Student: The target is Virulence factor domain-containing protein, with this sequence: MINIKIMYWKEIPVQILVEDSCIKRSVELDQRFQQAVDSIAMFDGSMGTDAYLDGWQWIESKSNMTLEIAIDKLTKYYNEGVPDNFVSNIRDQIKNGSRNESPGSIEKWINHDKPI

The starting nanobody, numbered sequentially along its chain, is: QVQLVESGGGVVQPGRSLRLSCAASGSIESFFLMGWYRQAPGKQRELVASIFRGYGYKNYADSVKGRFTISRDNSKNTMYLQMNSLKPEDTAVYYCYALSPWGPDSPPSGKGIYWGQGTQVTVSS

A model of the two together, with the target as the first chain:
């Protein structure tokens, strides 16, 4: 049994964290996700305000996978699964008032099953 | 357990430069995000700049873009803020902060955020 945390800024995932009683390990997603945080924070007015720090969230779950398998499957899920245009999609949602800032909301755009 | 200590503040004339340092008692490689906030008397605090671990992306408030540069040196366990072309409106207490990748595990005061005690920057003629 391992603990899994997915680190988000609002709806944007950035890091996979896994731990058991002995080992803690973290892996950053592709740099386009950190770039997306910067781009969206500038676009939605969060940059330069307390809202930037307030946007960081950790979503916890548990799994029977090994640490290495969980990392491999989750990084592939996000890095390969999140559409290249997801930043534009978020900007469009902001413009039309349909944005869901909650962690998990952009996973609806991934055409693969979530491994956890 | 982790302490952040700012240094490098002072009094300078408009248009001059200062470099702030934020030294950590623990390894700064363990933080996902580090950065600076500032608070002027009678005002709410505001984000100045942030720098990610890993890829090293930097974020800046609009008011400081092009004038301030954030950086870190893992070998010295220190984060820096280079402040150029200083203006009177930059006068504030500057606080460094660090965000744990693991979230709110301690201290009690934050959501996995550690804060320094601040360093004064005063820009006046």
């Amino acid at each position: 049994m391992i603990n899994i945390k997915i680190m988000y800024w609002k709806e944007i995932p950035v890091q996979i964290l896994v731990e058991d009683s002995c080992i803690k390990r973290s892996v950053e997603l592709d740099q386009r996700f950190q770039q997306a945080v910067d781009s969206i924070a500038m676009f939605d007015g969060s940059m330069g305000t307390d809202a930037y720090l307030d946007g960081w969230q950790w979503i916890e779950s548990k799994s029977n996978m090994t640490l290495e398998i969980a990392i491999d499957k989750l990084t592939k899920y996000y890095n390969e699964g999140v559409p290249d245009n997801f930043v534009s999609n978020i900007r469009d949602q902001i413009k039309n008032g349909s944005r869901n800032e909650s962690p998990g909301s952009i996973e609806k755009w991934i055409n693969h099953d979530k491994p956890i | 357990q982790v302490q952040l200590v700012e240094s490098g503040g002072g009094v300078v004339q408009p248009g001059r430069s200062l470099r702030l340092s934020c030294a950590a008692s623990g390894s700064i490689e363990s933080f996902f995000l580090m950065g600076w906030y500032r608070q002027a008397p009678g005002k709410q605090r505001e984000l100045v700049a942030s720098i990610f671990r890993g890829y090293g992306y930097k974020n800046y408030a609009d008011s400081v873009k092009g004038r301030f540069t954030i950086s870190r040196d893992n070998s010295k366990n220190t984060m820096y803020l280079q402040m150029n072309s200083l203006k009177p409106e930059d006068t504030a207490v500057y606080y460094c902060y660090a965000l744990s990748p693991w979230g709110p595990d301690s201290p009690p005061s934050g959501k996995g955020i550690y804060w320094g005690q601040g360093t004064q920057v005063t820009v006046s003629s």

Tutor: All the structures and outcomes we discuss are model predictions rather than experimental measurements.

Student: What happens to a mutant with G54->N, N59->K and L99->H?

Tutor: It underperforms the starting design badly in silico, so the baseline stays. Binder G54 only grazes target E28, but the other two are well engaged. N59, in CDR2, lies against target D38 and M47 and hydrogen-bonds to Y52, while L99, in CDR3, touches target M7, W56 and W58. A polar histidine may suit that hydrophobic patch poorly, but the mutant has no reliable pose, and we cannot single out one change.

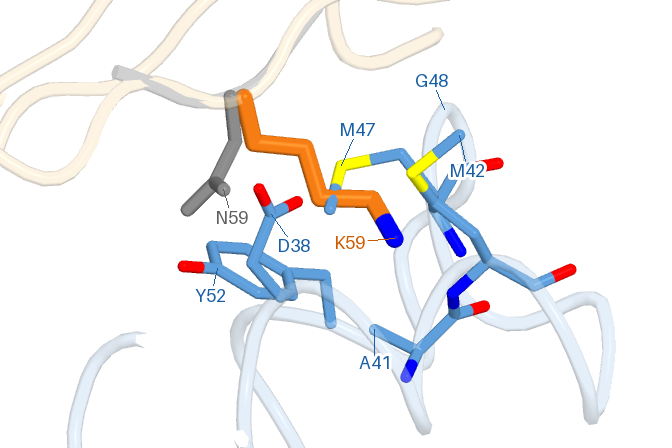
N59->K is laid onto the earlier pose near target D38, M47 and Y52, with the old side chain gray, the new one orange and target residues blue. These views use one predicted model apiece and draw its polar contacts as dashes; the text goes by what most predictions agree on, which may be fewer bonds.

Student: What about F32->E with Y55->L?

Tutor: Predicted binding is reduced, and neither change is kept. In CDR1, F32 touches target M7, V14, Q15, E28 and W56. Glutamate hydrogen-bonds to Q15 and reaches L17, but leaves V14, E28 and W56. In CDR2, position 55 trades target Q31 for E28, and the binder's L47 loses its backbone bond to target G48. A charge in partly hydrophobic surroundings could be costly, though either change may be responsible.

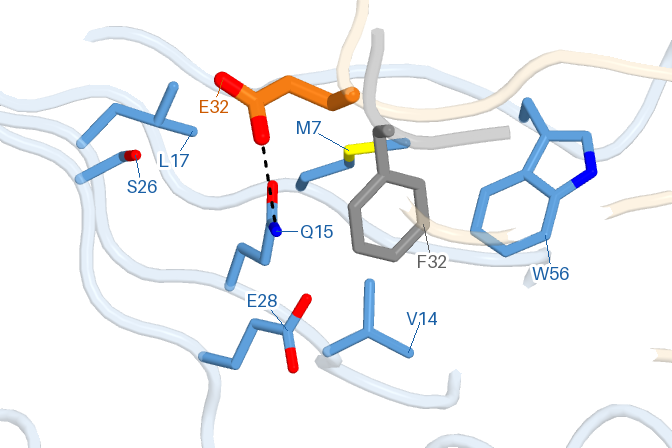
F32->E is shown with target M7, V14, Q15, L17, E28 and W56.

Student: And F32->L with G103->D?

Tutor: This mutant is a better predicted binder and becomes the baseline. Leucine keeps position 32 hydrophobic, touching just target Q15 and W56. In CDR3, G103 only brushes target W58, whereas D103 makes backbone hydrogen bonds to target K5 and W58. Nearby, binder P101 gains a backbone bond to target K5. A better-seated CDR3 may explain the gain, but the two changes are not separated.

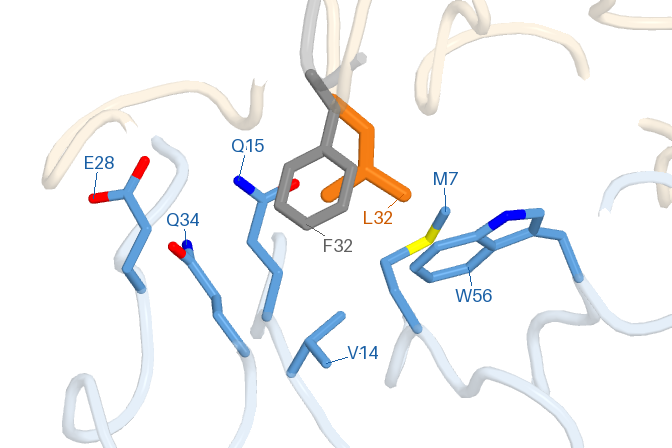
F32->L is shown with target M7, V14, Q15, E28 and W56.

Student: How does Y55->R do on that baseline?

Tutor: Computed binding drops sharply, so tyrosine stays. The binder's Y55 rests against target E28, D30 and Q31, while arginine hardly reaches Q31. Despite its positive charge, it forms no salt bridge with either acidic residue. Losing the ring's contacts may matter in this particular background, though that is only an inference.

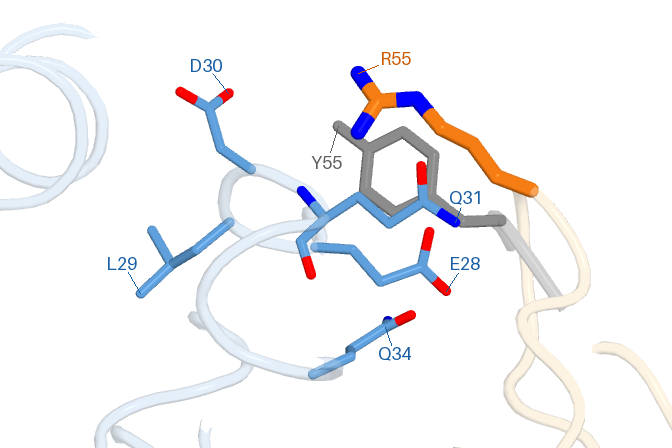
Y55->R is shown with target E28, D30 and Q31.

Student: What does F52->W do?

Tutor: It is inferior by the score and is not kept. The binder's F52, in CDR2, sits against Q34 and V37 of a target helix and W56 of a strand. Tryptophan retains these, adds V14 and hydrogen-bonds to D38. However, the binder's L32 and L33 both lose target W56. In this setting, the larger ring may gain its contacts at CDR1's expense.

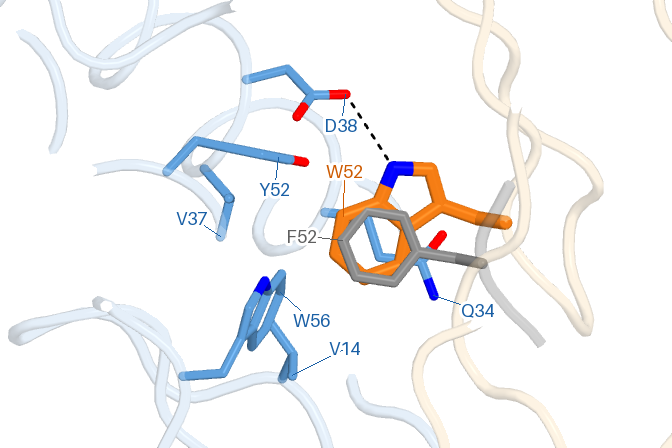
F52->W is shown with target V14, Q34, V37, D38 and W56.

Student: Suppose F52->W comes with K111->R?

Tutor: The pair underperforms in silico, leaving the baseline as it is. W52 again bonds to target D38, and binder L32 again loses target Q15 and W56. Neither lysine nor arginine at CDR3 position 111 holds a steady contact here, so the second change seems to offer little compensation.

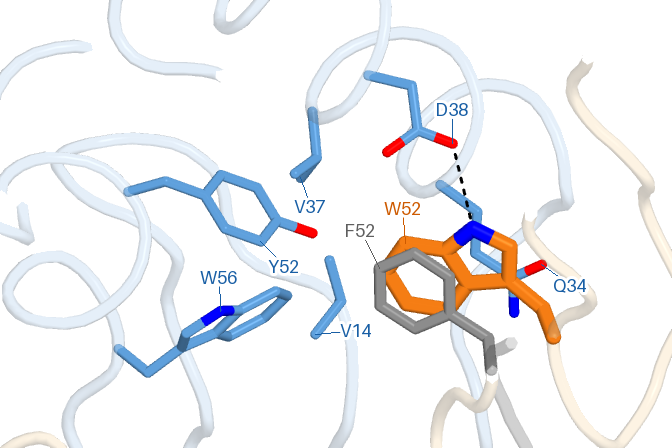
F52->W, from the mutant with K111->R, is shown with target V14, Q34, V37, D38 and W56.

Student: How about L99->F?

Tutor: That makes a much poorer predicted binder, so leucine stays. L99 nestles against target W56 and W58, but phenylalanine loses both and touches only M7. Binder P101 also loses its backbone bond to target K5. Both side chains are hydrophobic, which suggests a problem of shape: a rigid ring may not fit where branched leucine does. That would also suit the earlier result with histidine.

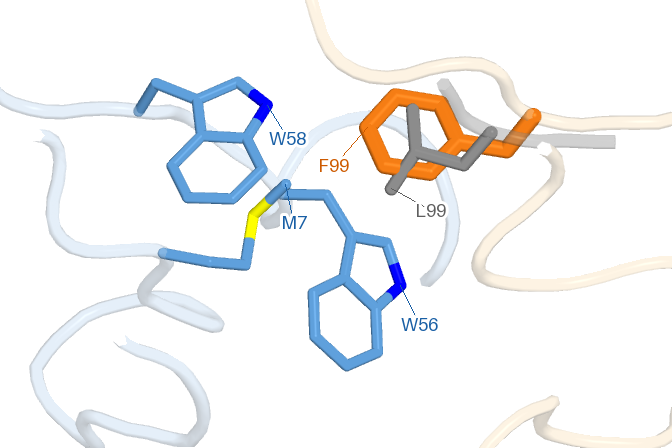
L99->F is shown with target M7, W56 and W58.

Student: What comes of P101->K, W102->Y and K111->R together?

Tutor: Computed binding goes down, and the baseline holds. In CDR3, P101 touches target M7 and L17 and bonds through its backbone to K5; lysine has a backbone bond to Q15 instead. Binder W102 spreads over target L17, E19, K24 and R25, while the smaller tyrosine keeps only L17. R111 does form a salt bridge with target D54. The lost tryptophan coverage is a plausible cost, but it is not isolated.

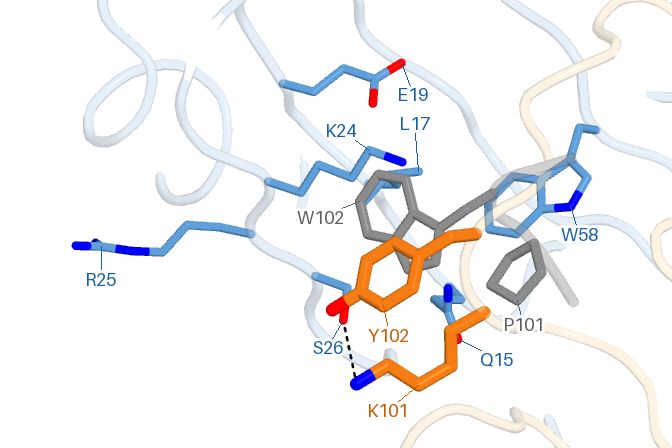
W102->Y and P101->K are shown with target Q15, L17, E19, K24 and R25.

Student: And the combination of F52->W, Y57->N and P101->K?

Tutor: It outperforms the baseline in silico, and all three changes carry forward. Binder Y57, in CDR2, lies along target Q34, Q35 and D38 and hydrogen-bonds to D38. The smaller asparagine only skims that helix, and W52 now supplies a bond to D38. K101 again swaps target K5 for Q15 as its backbone partner. Since F52->W alone lowers predicted binding, context matters. Perhaps shrinking residue 57 makes room for tryptophan, although K101 could contribute too.

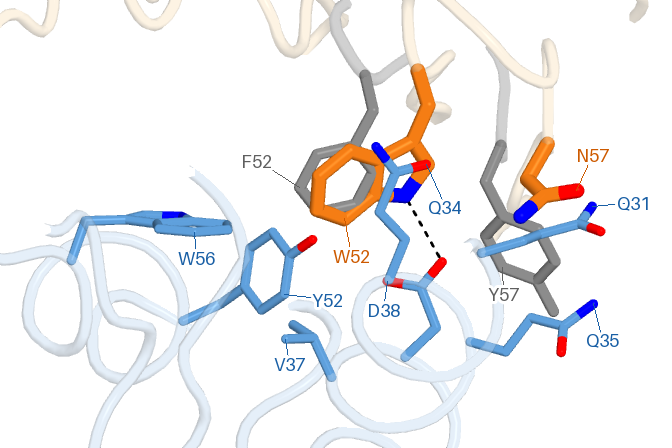
F52->W and Y57->N are shown with target Q31, Q34, Q35, V37, D38 and W56.

Student: What does Y55->R do in this background?

Tutor: Predicted binding is improved, so R55 joins the baseline. Tyrosine here touches target D30, Q31 and Q34 and hydrogen-bonds to the backbone of Q31, whereas arginine merely grazes Q31. The contacts do not explain the gain. The same change is very costly earlier, so its effect appears to depend on the residues now at binder positions 52, 57 and 101.

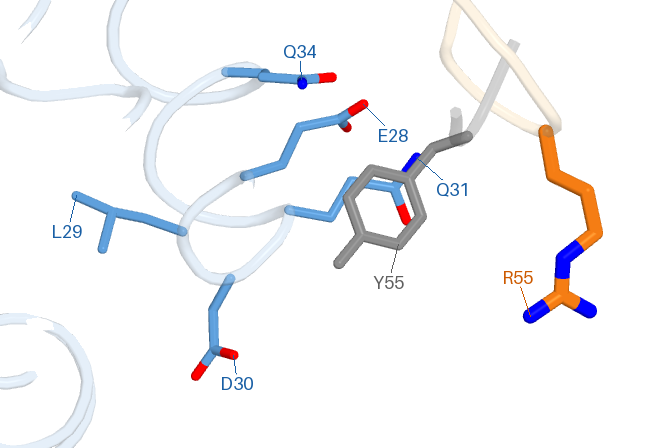
Y55->R is shown with target E28, D30, Q31 and Q34.

Student: What about K58->T, P107->S and K111->R?

Tutor: This mutant is superior by the score and becomes the baseline. Binder positions 58, in CDR2, and 107, in CDR3, have no lasting target contact before or after. K111 bonds only to the backbone of target D54. Arginine keeps that bond and adds a salt bridge with D54, a bond to the backbone of W56, and one from its own backbone to W58. Binder K101 also gains a bond to target S26. Arginine's broad hydrogen-bonding head is a plausible source of the gain, but earlier mutants carrying it lose ground, and the other changes may help shape the loops.

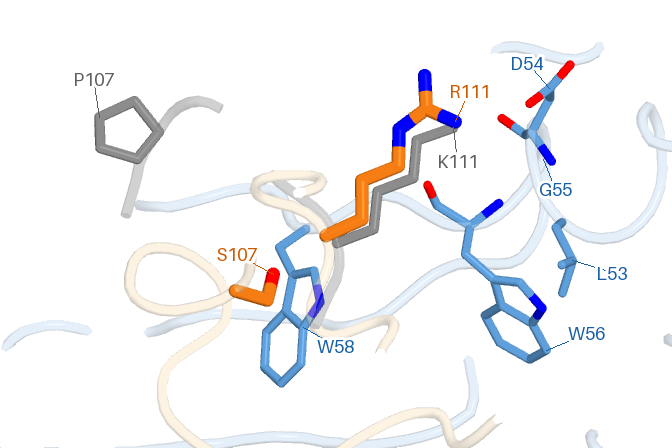
K111->R and P107->S are shown with target D54, W56 and W58.

Student: How does L33->F fare?

Tutor: Predicted binding is greatly reduced, and the change is dropped. In CDR1, L33 touches both Y52 and W56 of the target, while phenylalanine keeps only Y52. Binder K101 also loses its bond to target S26. As at position 99, a ring may be too bulky for a leucine's place beside target W56.

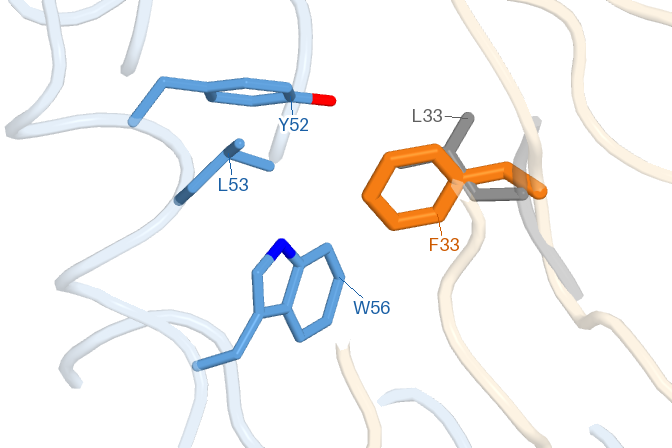
L33->F is shown with target Y52, L53 and W56.

Student: What happens with W52->F, R53->G and D103->L?

Tutor: Computed binding falls steeply, so the baseline is retained. Phenylalanine keeps target Q34 and W56 but gives up V37 and the bond to D38. Glycine removes the salt bridge from binder R53, in CDR2, to target E28, and binder K101 loses its own bridge to E28. L103 touches target W58 and avoids aspartate's like-charge approach to E19, but forfeits the bridge to K24. These polar losses probably add up, though their shares are unknown.

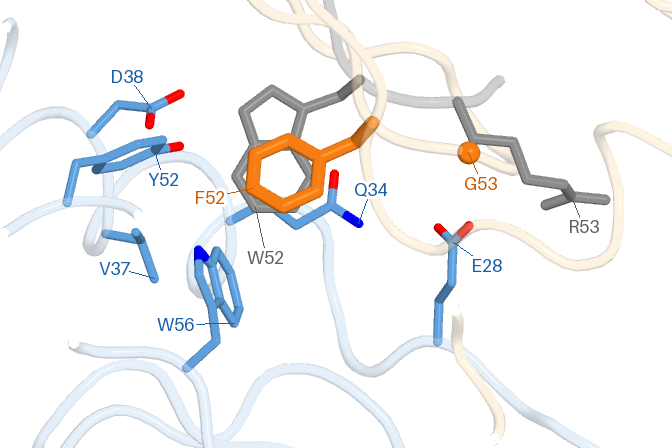
W52->F and R53->G are shown with target E28, Q34, V37, D38 and W56.

Student: And R111->L?

Tutor: It is far inferior by the score, and arginine stays. Leucine touches target W56 and Q57, but the salt bridge with D54 and the hydrogen bonds to D54, W56 and W58 are gone. Binder K101 also loses its links to target S26 and E28. This single change suggests that arginine's polar network anchors CDR3 in a way hydrophobic contact cannot replace.

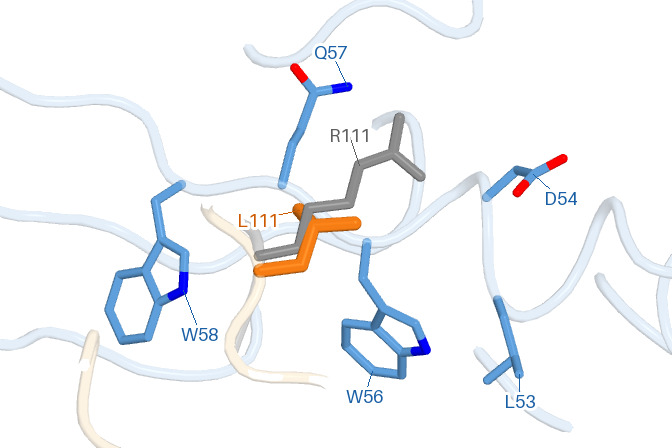
R111->L is shown with target D54, W56, Q57 and W58.

Student: What about S30->R, W52->F and D103->G?

Tutor: The result is a poorer predicted binder, and none of the changes is kept. Binder position 30, in CDR1, makes no stable contact either way. F52 again loses target V37 and D38. G103 gives up the bridge to target K24 and only brushes L17 and W58. The binder's L47 also loses its backbone bond to target G48. This fits a role for W52, D103 or both, without separating them.

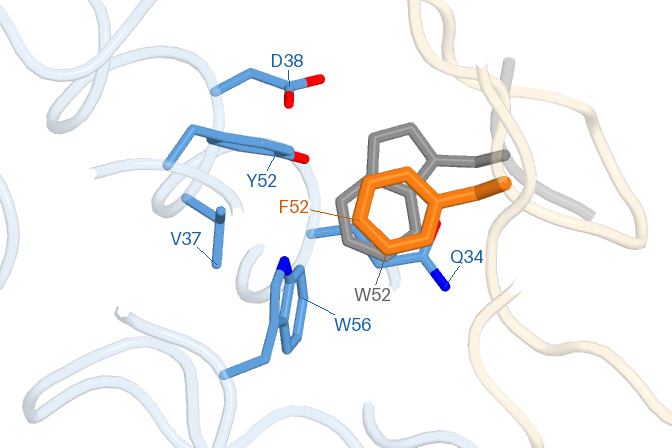
W52->F is shown with target Q34, V37, D38 and W56.

Student: Which design is best overall?

Tutor: The one carrying F32->L, F52->W, Y55->R, Y57->N, K58->T, P101->K, G103->D, P107->S and K111->R. It far outperforms the starting design in silico, and its interface is predicted with confidence.

Its sequence is: QVQLVESGGGVVQPGRSLRLSCAASGSIESFLLMGWYRQAPGKQRELVASIWRGRGNTNYADSVKGRFTISRDNSKNTMYLQMNSLKPEDTAVYYCYALSKWDPDSSPSGRGIYWGQGTQVTVSS

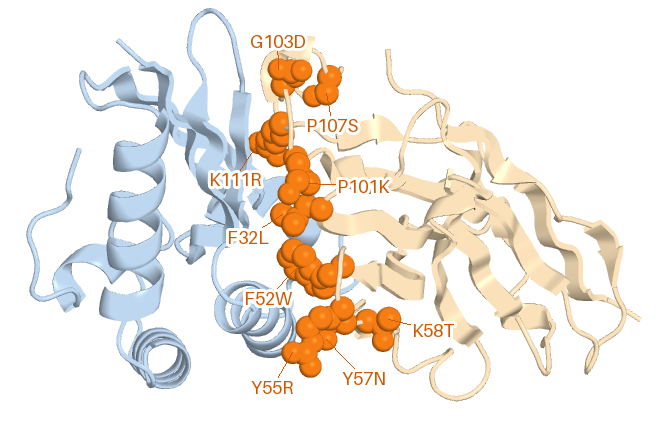
The final complex shows the target in pale blue and the binder in pale orange, with side chains that differ from the start as orange spheres.

Student: So what does this target want from a binder?

Tutor: The predictions favor hydrophobic side chains of the right shape around target M7, Y52 and W56: leucines at binder 33 and 99, and probably at 32. They favor tryptophan at 102, over target L17, K24 and R25, and tryptophan at 52, reaching target V37 and D38, when accompanied by N57 and K101.

Around this core, the preferred design pairs opposite charges: binder R111 with target D54, binder R53 and K101 with target E28, and binder D103 with target K24. It also retains contacts that no change probes directly, including binder R45 with target D50, binder L47 with target G48, and binder Y37, Y97 and W115 with target L53.

The predictions disfavor rings at binder 33 and 99, leucine in place of R111 and, less certainly, an acid at 32 or a smaller ring at 102. Avoid judging positions 52 and 55 apart from their neighbors, since the same change can raise or lower predicted binding depending on the baseline.